Interviewer: The target is a MoaD/ThiS family protein from Desulfurococcaceae, a member of a family of small sulfur carriers.

Its sequence is: MRGFIVTVIVRFYGVLRDIISEKLELEVSGGEIPFTDLVGELLRRHPVLGKYIMLTERGVEVRGVTVLVNGRHIVFLGGDKALIRSGDIIDILPPLHGG

The starting design, a 78-residue minibinder, is: SALDRKFYRTKLQAHKRMAAEMKKQGVSPEKSRAFLRRFDRSYARFMRARRPTDTEAPFLEWLAEAQTSILAFVAENA

A model of the two together, with the target as the first chain:
């Protein structure tokens, strides 16, 4: 049992779902991490995400993907400085495909 | 259904947060109301087209696009 490790769920859609998986569980030490740290861990596990999400000295840069945390666009949560907490669900959606 | 109720709650939360963000960014109340009316109509349209067998994914795609459109709207109107 993970008494002091929290789980953050990342879900992938469209082409991302096909090349990675439908979802990943990430273990977070201490309860909160900045979004940049989450991106760093995702890129470490799945470098192919680098085509869509890049971690630079200036922060996270996205290329056509949308990131939602519990349904809220990451920009409204402070972008790079947004805090990700245990139980958060992160949805990563590629550019919109027609319906 | 339980999923439909979850979507409605999520839509209400998004509406409230977008209203707050537009106010924070200096978008006029008139322009904010217009955007939010369009958002609510888009939700209604999505829900009318939704099939009972659809998963949560189409809703999240709709929600992502709707929230992305506010970024452009704020840039033009703040």
């Amino acid at each position: 049992m993970r008494g002091f490790i929290v789980t953050v769920i990342v879900r992938f859609y469209g082409v991302l779902r096909d090349i990675i998986s439908e979802k990943l569980e990430l273990e977070v030490s201490g309860g909160e991490i900045p979004f940049t740290d989450l991106v760093g861990e995702l890129l470490r596990r799945h470098p192919v995400l680098g085509k869509y999400i890049m971690l630079t000295e200036r922060g996270v840069e996205v290329r056509g993907v949308t990131v939602l945390v519990n349904g809220r666009h990451i920009v409204f949560l402070g972008g790079d400085k947004a805090l990700i907490r245990s139980g958060d669900i992160i949805d990563i959606l590629p550019p919109l495909h027609g319906g | 259904s339980a999923l439909d109720r979850k979507f409605y709650r999520t839509k209400l939360q998004a509406h409230k947060r977008m209203a707050a963000e537009m106010k924070k960014q200096g978008v006029s109340p008139e322009k904010s109301r217009a955007f939010l009316r369009r958002f609510d109509r888009s939700y209604a349209r999505f829900m009318r087209a939704r099939r009972p067998t659809d998963t949560e994914a189409p809703f999240l795609e709709w929600l992502a696009e709707a929230q992305t459109s506010i970024l452009a709207f704020v840039a033009e109107n703040a």

What does the site on the target look like?

Designer: It includes a strand surface made of Arg11, Tyr13, Thr66, Leu68, Asp91 and Leu93. Loops contribute Gly71, Arg72, His73 and Leu96, and a helix supplies Val75 and Phe76. Every structure and outcome we discuss is computed, so each is plausible but unconfirmed by measurement.

Interviewer: Each mutant is built on the best design so far, the incumbent, and compared with it. What does E61L do in the binder's third helix?

Designer: Predicted affinity is about unchanged. The mutation trades a negative charge for a hydrophobic side chain, but neither version has a reliable placement on the target, so there are no contacts to interpret. The starting design remains the incumbent.

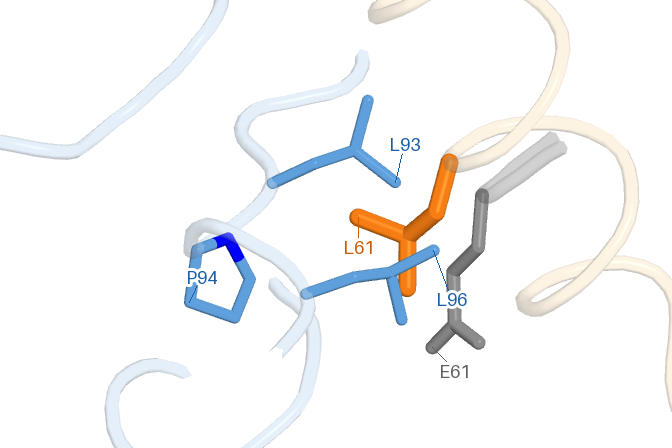
E61L, with the old side chain in gray, the new one in orange, and target residues Leu93, Pro94 and Leu96 in blue. In every panel, a dashed line is a polar contact in that particular model; a bond that most other predictions lack is treated as absent in the text.

Interviewer: And Q67V, on the same helix?

Designer: That mutant is inferior by the score and is set aside. Valine lacks glutamine's hydrogen-bonding amide and is generally less comfortable in a helix. The docking is uncertain both before and after, however, so contacts cannot explain the result.

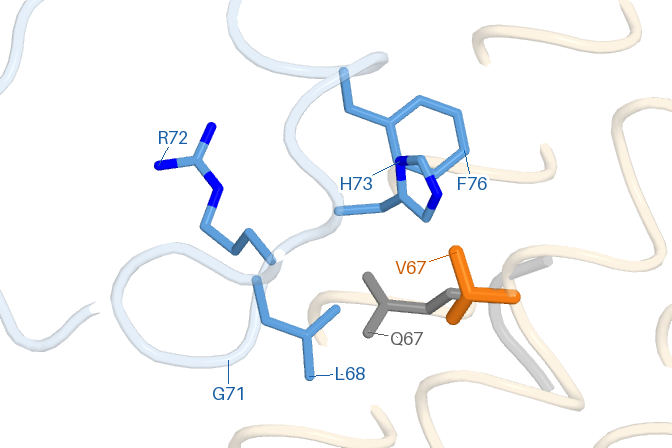
Q67V, shown with target residues Leu68, Gly71, Arg72, His73 and Phe76.

Interviewer: What about E21Y, in the first helix?

Designer: Predicted affinity rises sharply, and this mutant becomes the incumbent. With glutamate here, the binder has no dependable position, whereas Tyr21 rests against the target's Val75 and Phe76. An aromatic ring probably suits that hydrophobic patch much better than a carboxylate, which is costly to take out of water.

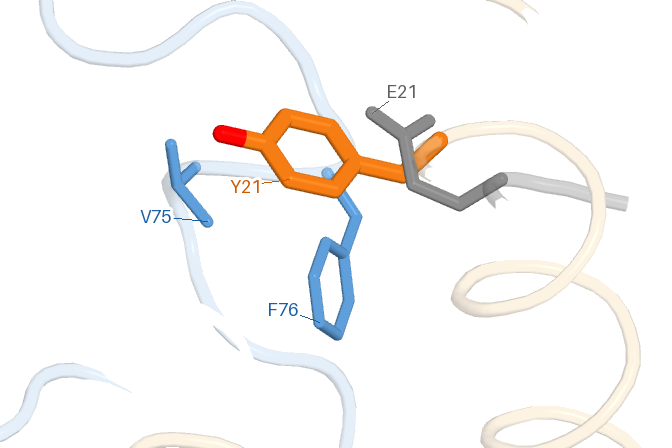
E21Y beside Val75 and Phe76 of the target.

Interviewer: With Tyr21 in place, how does Q67M fare?

Designer: It underperforms badly in silico. In the incumbent, the binder's Gln67 hydrogen-bonds to the backbone of target Gly71 and His73 and lies against Arg72, His73 and Phe76. Methionine has similar reach but no amide, and the model can no longer place the binder with confidence. That suggests filling the space is not enough.

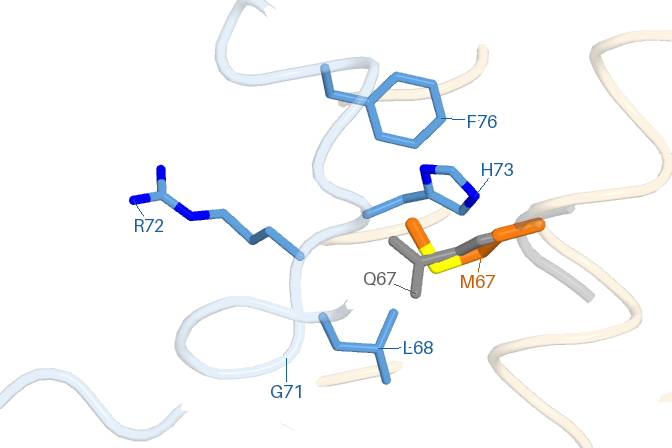
Q67M, with the target's Gly71, Arg72, His73 and Phe76.

Interviewer: What happens with Q67N?

Designer: Predicted affinity falls steeply. Asparagine keeps the amide but is one methylene shorter, and the docking becomes uncertain. Hydrogen bonds are sensitive to distance and angle, so the shorter side chain may be unable to meet the target's backbone as glutamine does. Gln67 stays.

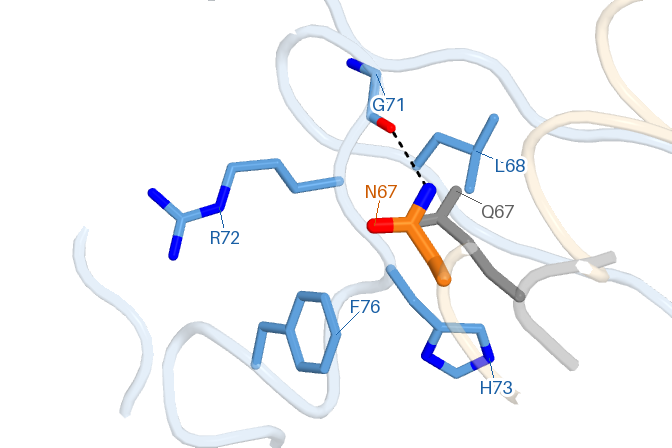
Q67N near the target loop containing Gly71, Arg72 and His73.

Interviewer: How about A57G, earlier in the third helix?

Designer: It is far inferior by the score. The binder's Ala57 sets its methyl group against target Tyr13, which glycine only grazes. The contact between binder Arg17 and target Leu77 also disappears. Lost packing and a more flexible helix could both contribute, and Ala57 is kept.

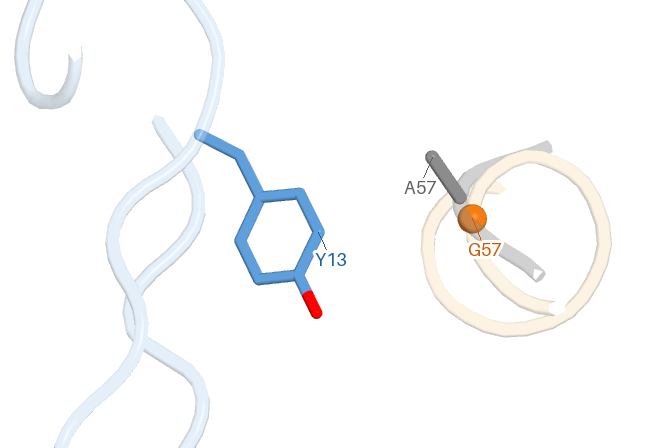
A57G next to the target's Tyr13.

Interviewer: And L71F, further along that helix?

Designer: It is predicted to boost binding greatly, so the incumbent now carries E21Y+L71F. The binder's Leu71 touches only target Val75, while Phe71 reaches His73, Val75 and Phe76. The broad, flat ring seems to cover this partly aromatic patch more fully than leucine can.

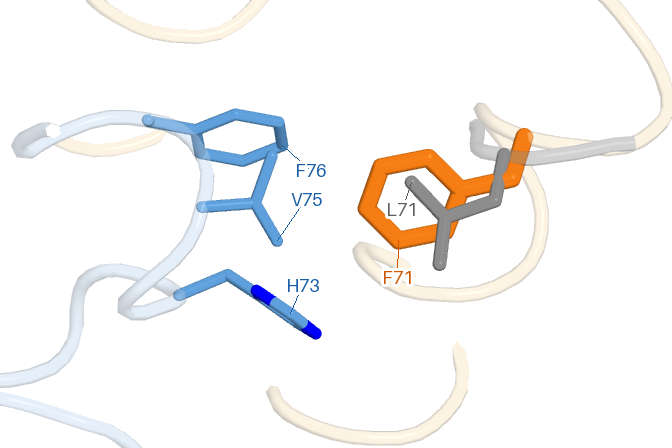
L71F, with target residues His73, Val75 and Phe76.

Interviewer: What does A64Y do, in the middle of the third helix?

Designer: Predicted affinity falls a long way. The binder's Ala64 nestles against target Thr66, Leu68 and Leu93, and with tyrosine no convincing complex emerges. The helix probably lies too close to the strands here to admit a large ring, so alanine stays.

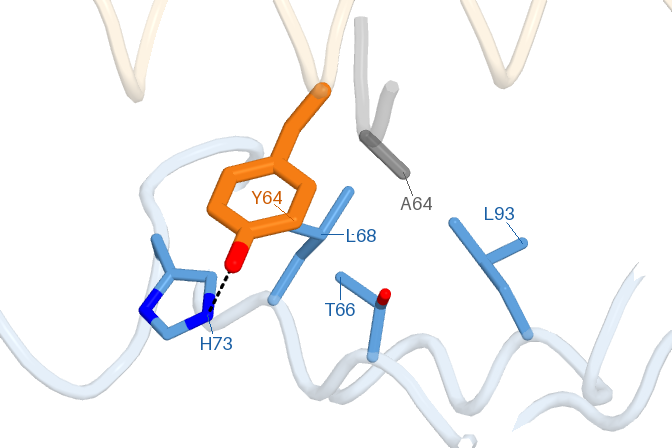
A64Y among the target's Thr66, Leu68, His73 and Leu93.

Interviewer: And at the neighbouring position, L63Y?

Designer: That mutant underperforms severely in silico. The binder's Leu63 contacts target Leu68 and Gly71, whereas the tyrosine version has no trustworthy placement. A longer, stiffer side chain with a polar tip may fit poorly in a space that accommodates leucine. The incumbent is unchanged.

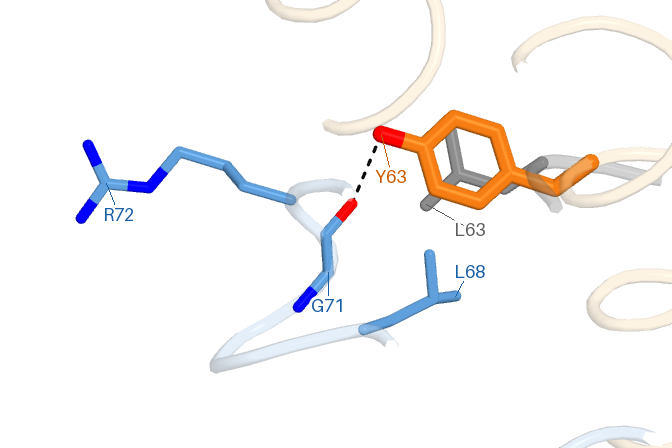
L63Y, shown with Leu68, Gly71 and Arg72 of the target.

Interviewer: How does Q67T compare with this incumbent?

Designer: It is predicted to diminish binding greatly. The arrangement in which Gln67 bonds to the backbone of target Gly71 and His73 gives way to an uncertain one. Threonine can form hydrogen bonds, but it is short and branched near its own backbone, so it presumably cannot reproduce that geometry.

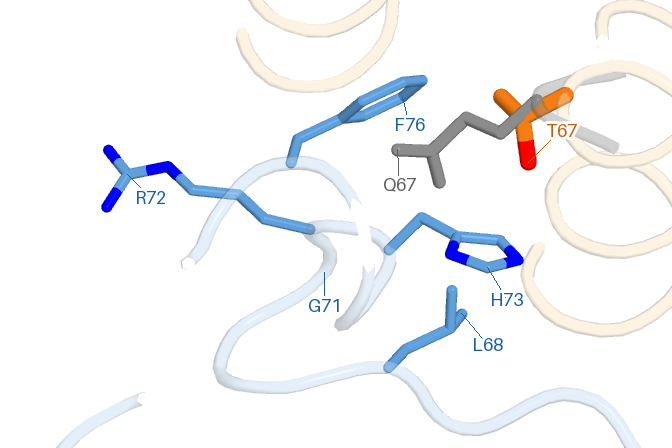
Q67T alongside target residues Gly71, Arg72, His73 and Phe76.

Interviewer: Back in the first helix, what about T10A?

Designer: The mutant is much inferior by the score. The binder's Thr10 sits against target Gly71, while alanine makes no consistent contact with the target. Glycine has no side chain to offer, so the binder may need threonine's extra bulk to reach the loop. Thr10 is retained.

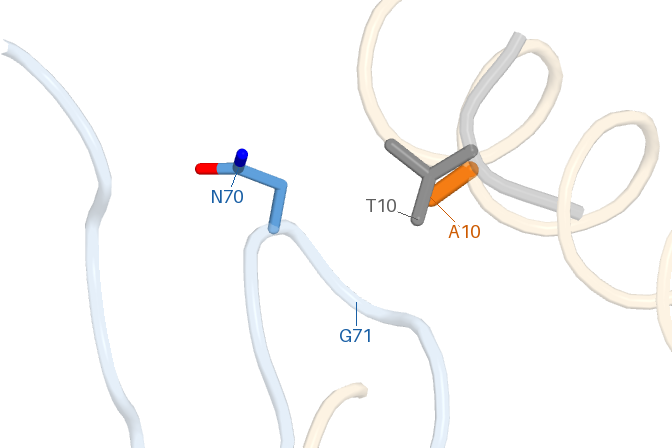
T10A, with the target's Asn70 and Gly71.

Interviewer: What comes of E65D, in the third helix?

Designer: It is roughly level by the score, so Glu65 stays. Glutamate lies against target Leu96, and the shorter aspartate only brushes Leu96 and His97. That packing appears to matter little. Both residues are acidic, so the comparison does not test the charge.

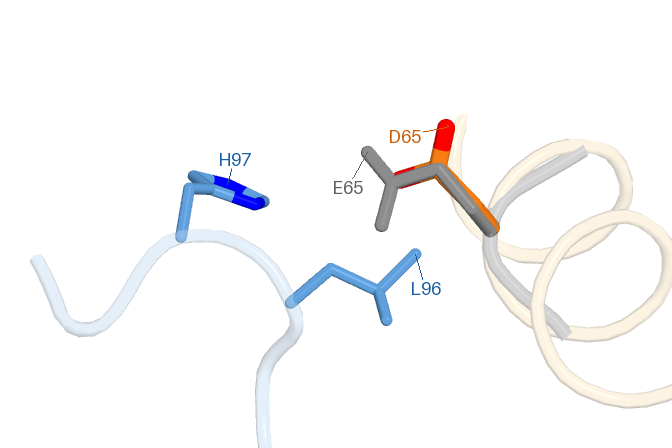
E65D near target residues Leu96 and His97.

Interviewer: And F71V?

Designer: Predicted affinity falls sharply. The binder's Phe71 spans target His73, Val75 and Phe76, but valine holds no lasting contact. Hydrophobic character alone seems insufficient: valine falls short of the patch, leucine reaches part of it, and phenylalanine extends across it.

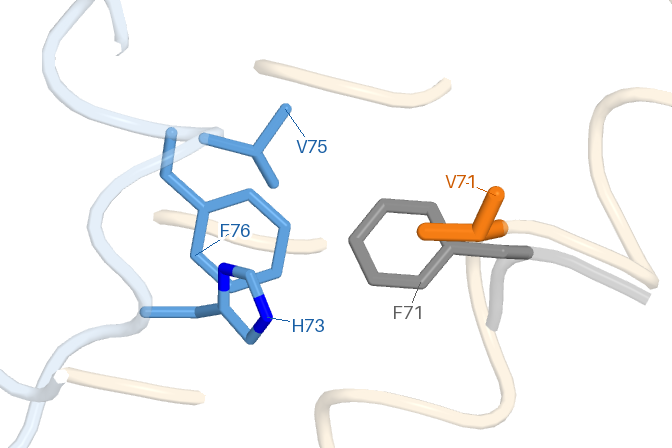
F71V, shown with the target's His73, Val75 and Phe76.

Interviewer: What about a polar residue there, F71N?

Designer: It underperforms by a wide margin in silico. With the ring gone from target His73, Val75 and Phe76, the binder's position becomes doubtful. A small amide is probably a poor partner for that largely nonpolar surface, and Phe71 is carried forward.

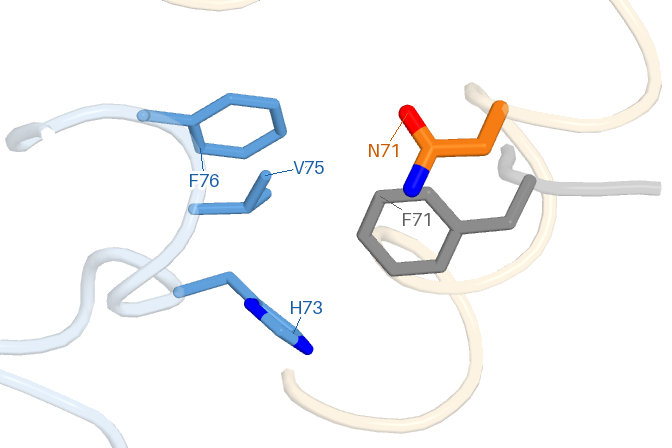
F71N beside His73, Val75 and Phe76 of the target.

Interviewer: How does W62L, also in the third helix, turn out?

Designer: It is inferior by the score and is not kept. The binder's Trp62 only skims target Leu96, and leucine has no persistent contact. Yet the first helix loses contacts too: binder Arg17 with target Leu77, Met18 with target Phe76, and Tyr21 with target Val75. Tryptophan may therefore help hold the binder's helices in position.

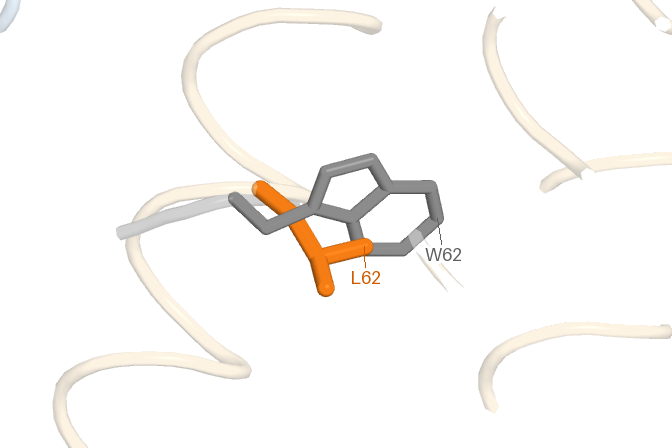
W62L on the binder, with no target residue close enough to be drawn.

Interviewer: And Q67H?

Designer: Predicted affinity falls heavily, and Gln67 remains. Histidine can donate and accept hydrogen bonds, but this mutant has no well-defined docking. Its rigid ring probably cannot meet the backbone of target Gly71 and His73 as glutamine does. Together with the other substitutions here, that points to a need for both glutamine's length and its amide.

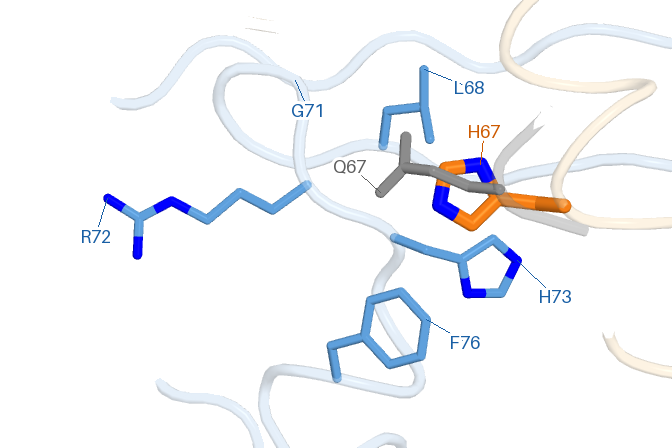
Q67H, with target residues Leu68, Gly71, Arg72, His73 and Phe76.

Interviewer: What does the charge reversal R17D do in the first helix?

Designer: It outperforms the incumbent in silico and replaces it. The binder's Arg17 touches target Arg72, Phe76 and Leu77, but puts a positive charge near that of Arg72. Asp17 forms a salt bridge with Arg72 and still contacts Phe76. Turning repulsion into attraction apparently outweighs the packing lost, which includes binder Tyr21 against target Val75 and binder Gln67 against target Arg72.

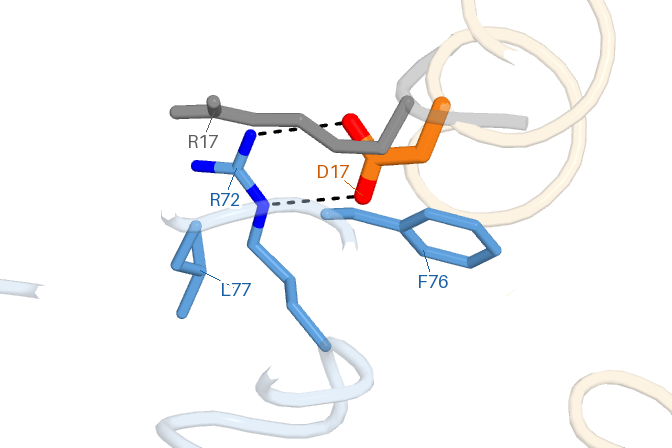
R17D, shown with the target's Arg72, Phe76 and Leu77.

Interviewer: On that background, what about E61D?

Designer: Predicted affinity holds about steady, and Glu61 is kept. Glutamate rests on target Leu93, while aspartate hardly reaches it. As at binder position 65, shortening the acid weakens a contact that seems to contribute little.

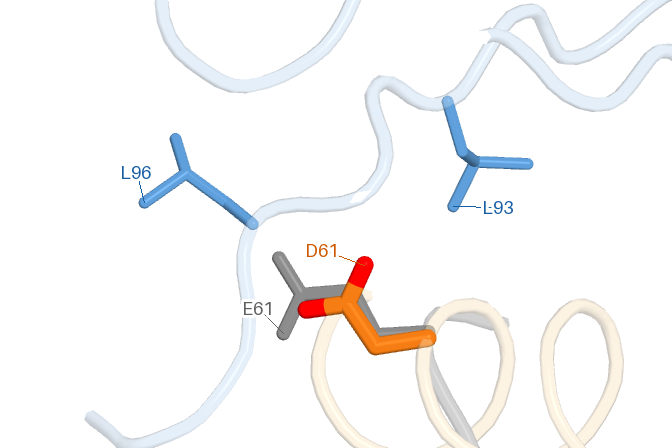
E61D near Leu93 and Leu96 of the target.

Interviewer: And T68L, in the third helix?

Designer: It is predicted to diminish binding, so Thr68 stays. Threonine hydrogen-bonds to target Thr66, whereas leucine has no hydroxyl and makes only a glancing contact. The binder's neighbouring Gln67 also loses its bonds to the backbone of target Gly71 and His73, along with its packing against His73. Thr68 may thus help align that glutamine with the loop.

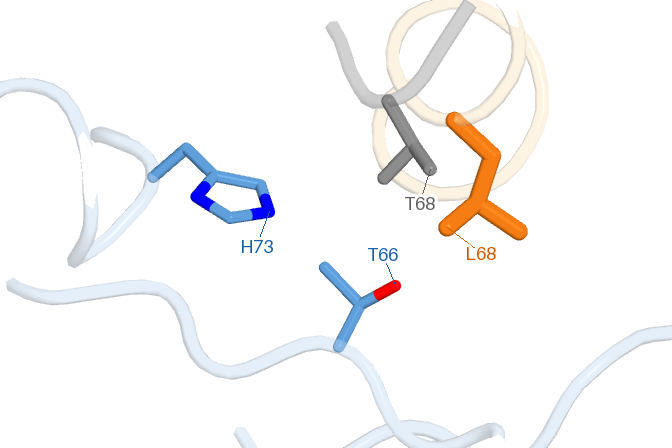
T68L, with target residues Thr66 and His73.

Interviewer: Which design is the best overall?

Designer: The one carrying R17D+E21Y+L71F. It is far superior to the start by the score, and its interface is predicted with confidence.

Its sequence is: SALDRKFYRTKLQAHKDMAAYMKKQGVSPEKSRAFLRRFDRSYARFMRARRPTDTEAPFLEWLAEAQTSIFAFVAENA

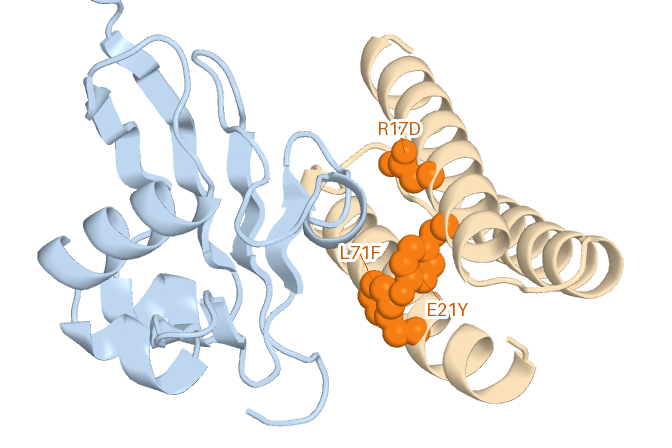
The whole final complex, with the target in pale blue, the binder in pale orange and the side chains of R17D+E21Y+L71F as orange spheres.

Interviewer: So what does this target want from a binder?

Designer: The predictions favor aromatic cover for the target's hydrophobic helix. The binder's Phe71 lies across target His73, Val75 and Phe76, and binder Tyr21 joins it at Phe76. The binder's Met18 and Ile70 also touch that ring, though no mutation tests them.

They also favor well-placed polar groups: glutamine at binder position 67 for the backbone of target Gly71 and His73, threonine at 68 for target Thr66, and aspartate at 17 for target Arg72. The binder's Glu56 makes a modelled salt bridge with target Arg11, but its contribution is untested.

Elsewhere, close fit appears to count. On the binder, that means alanine at 57 and 64, leucine at 63 and threonine at 10, with Trp62 as a likely structural support. Positions 61 and 65 accept either acidic residue.

The changes to avoid, by these predictions, are replacing the binder's Gln67, putting a bulky ring at 63 or 64, trimming the side chains at 10, 57, 62 or 71, and swapping the hydroxyl-bearing Thr68 for leucine. They also disfavor a positive charge facing target Arg72, or an acid at binder position 21, beside the target's hydrophobic patch.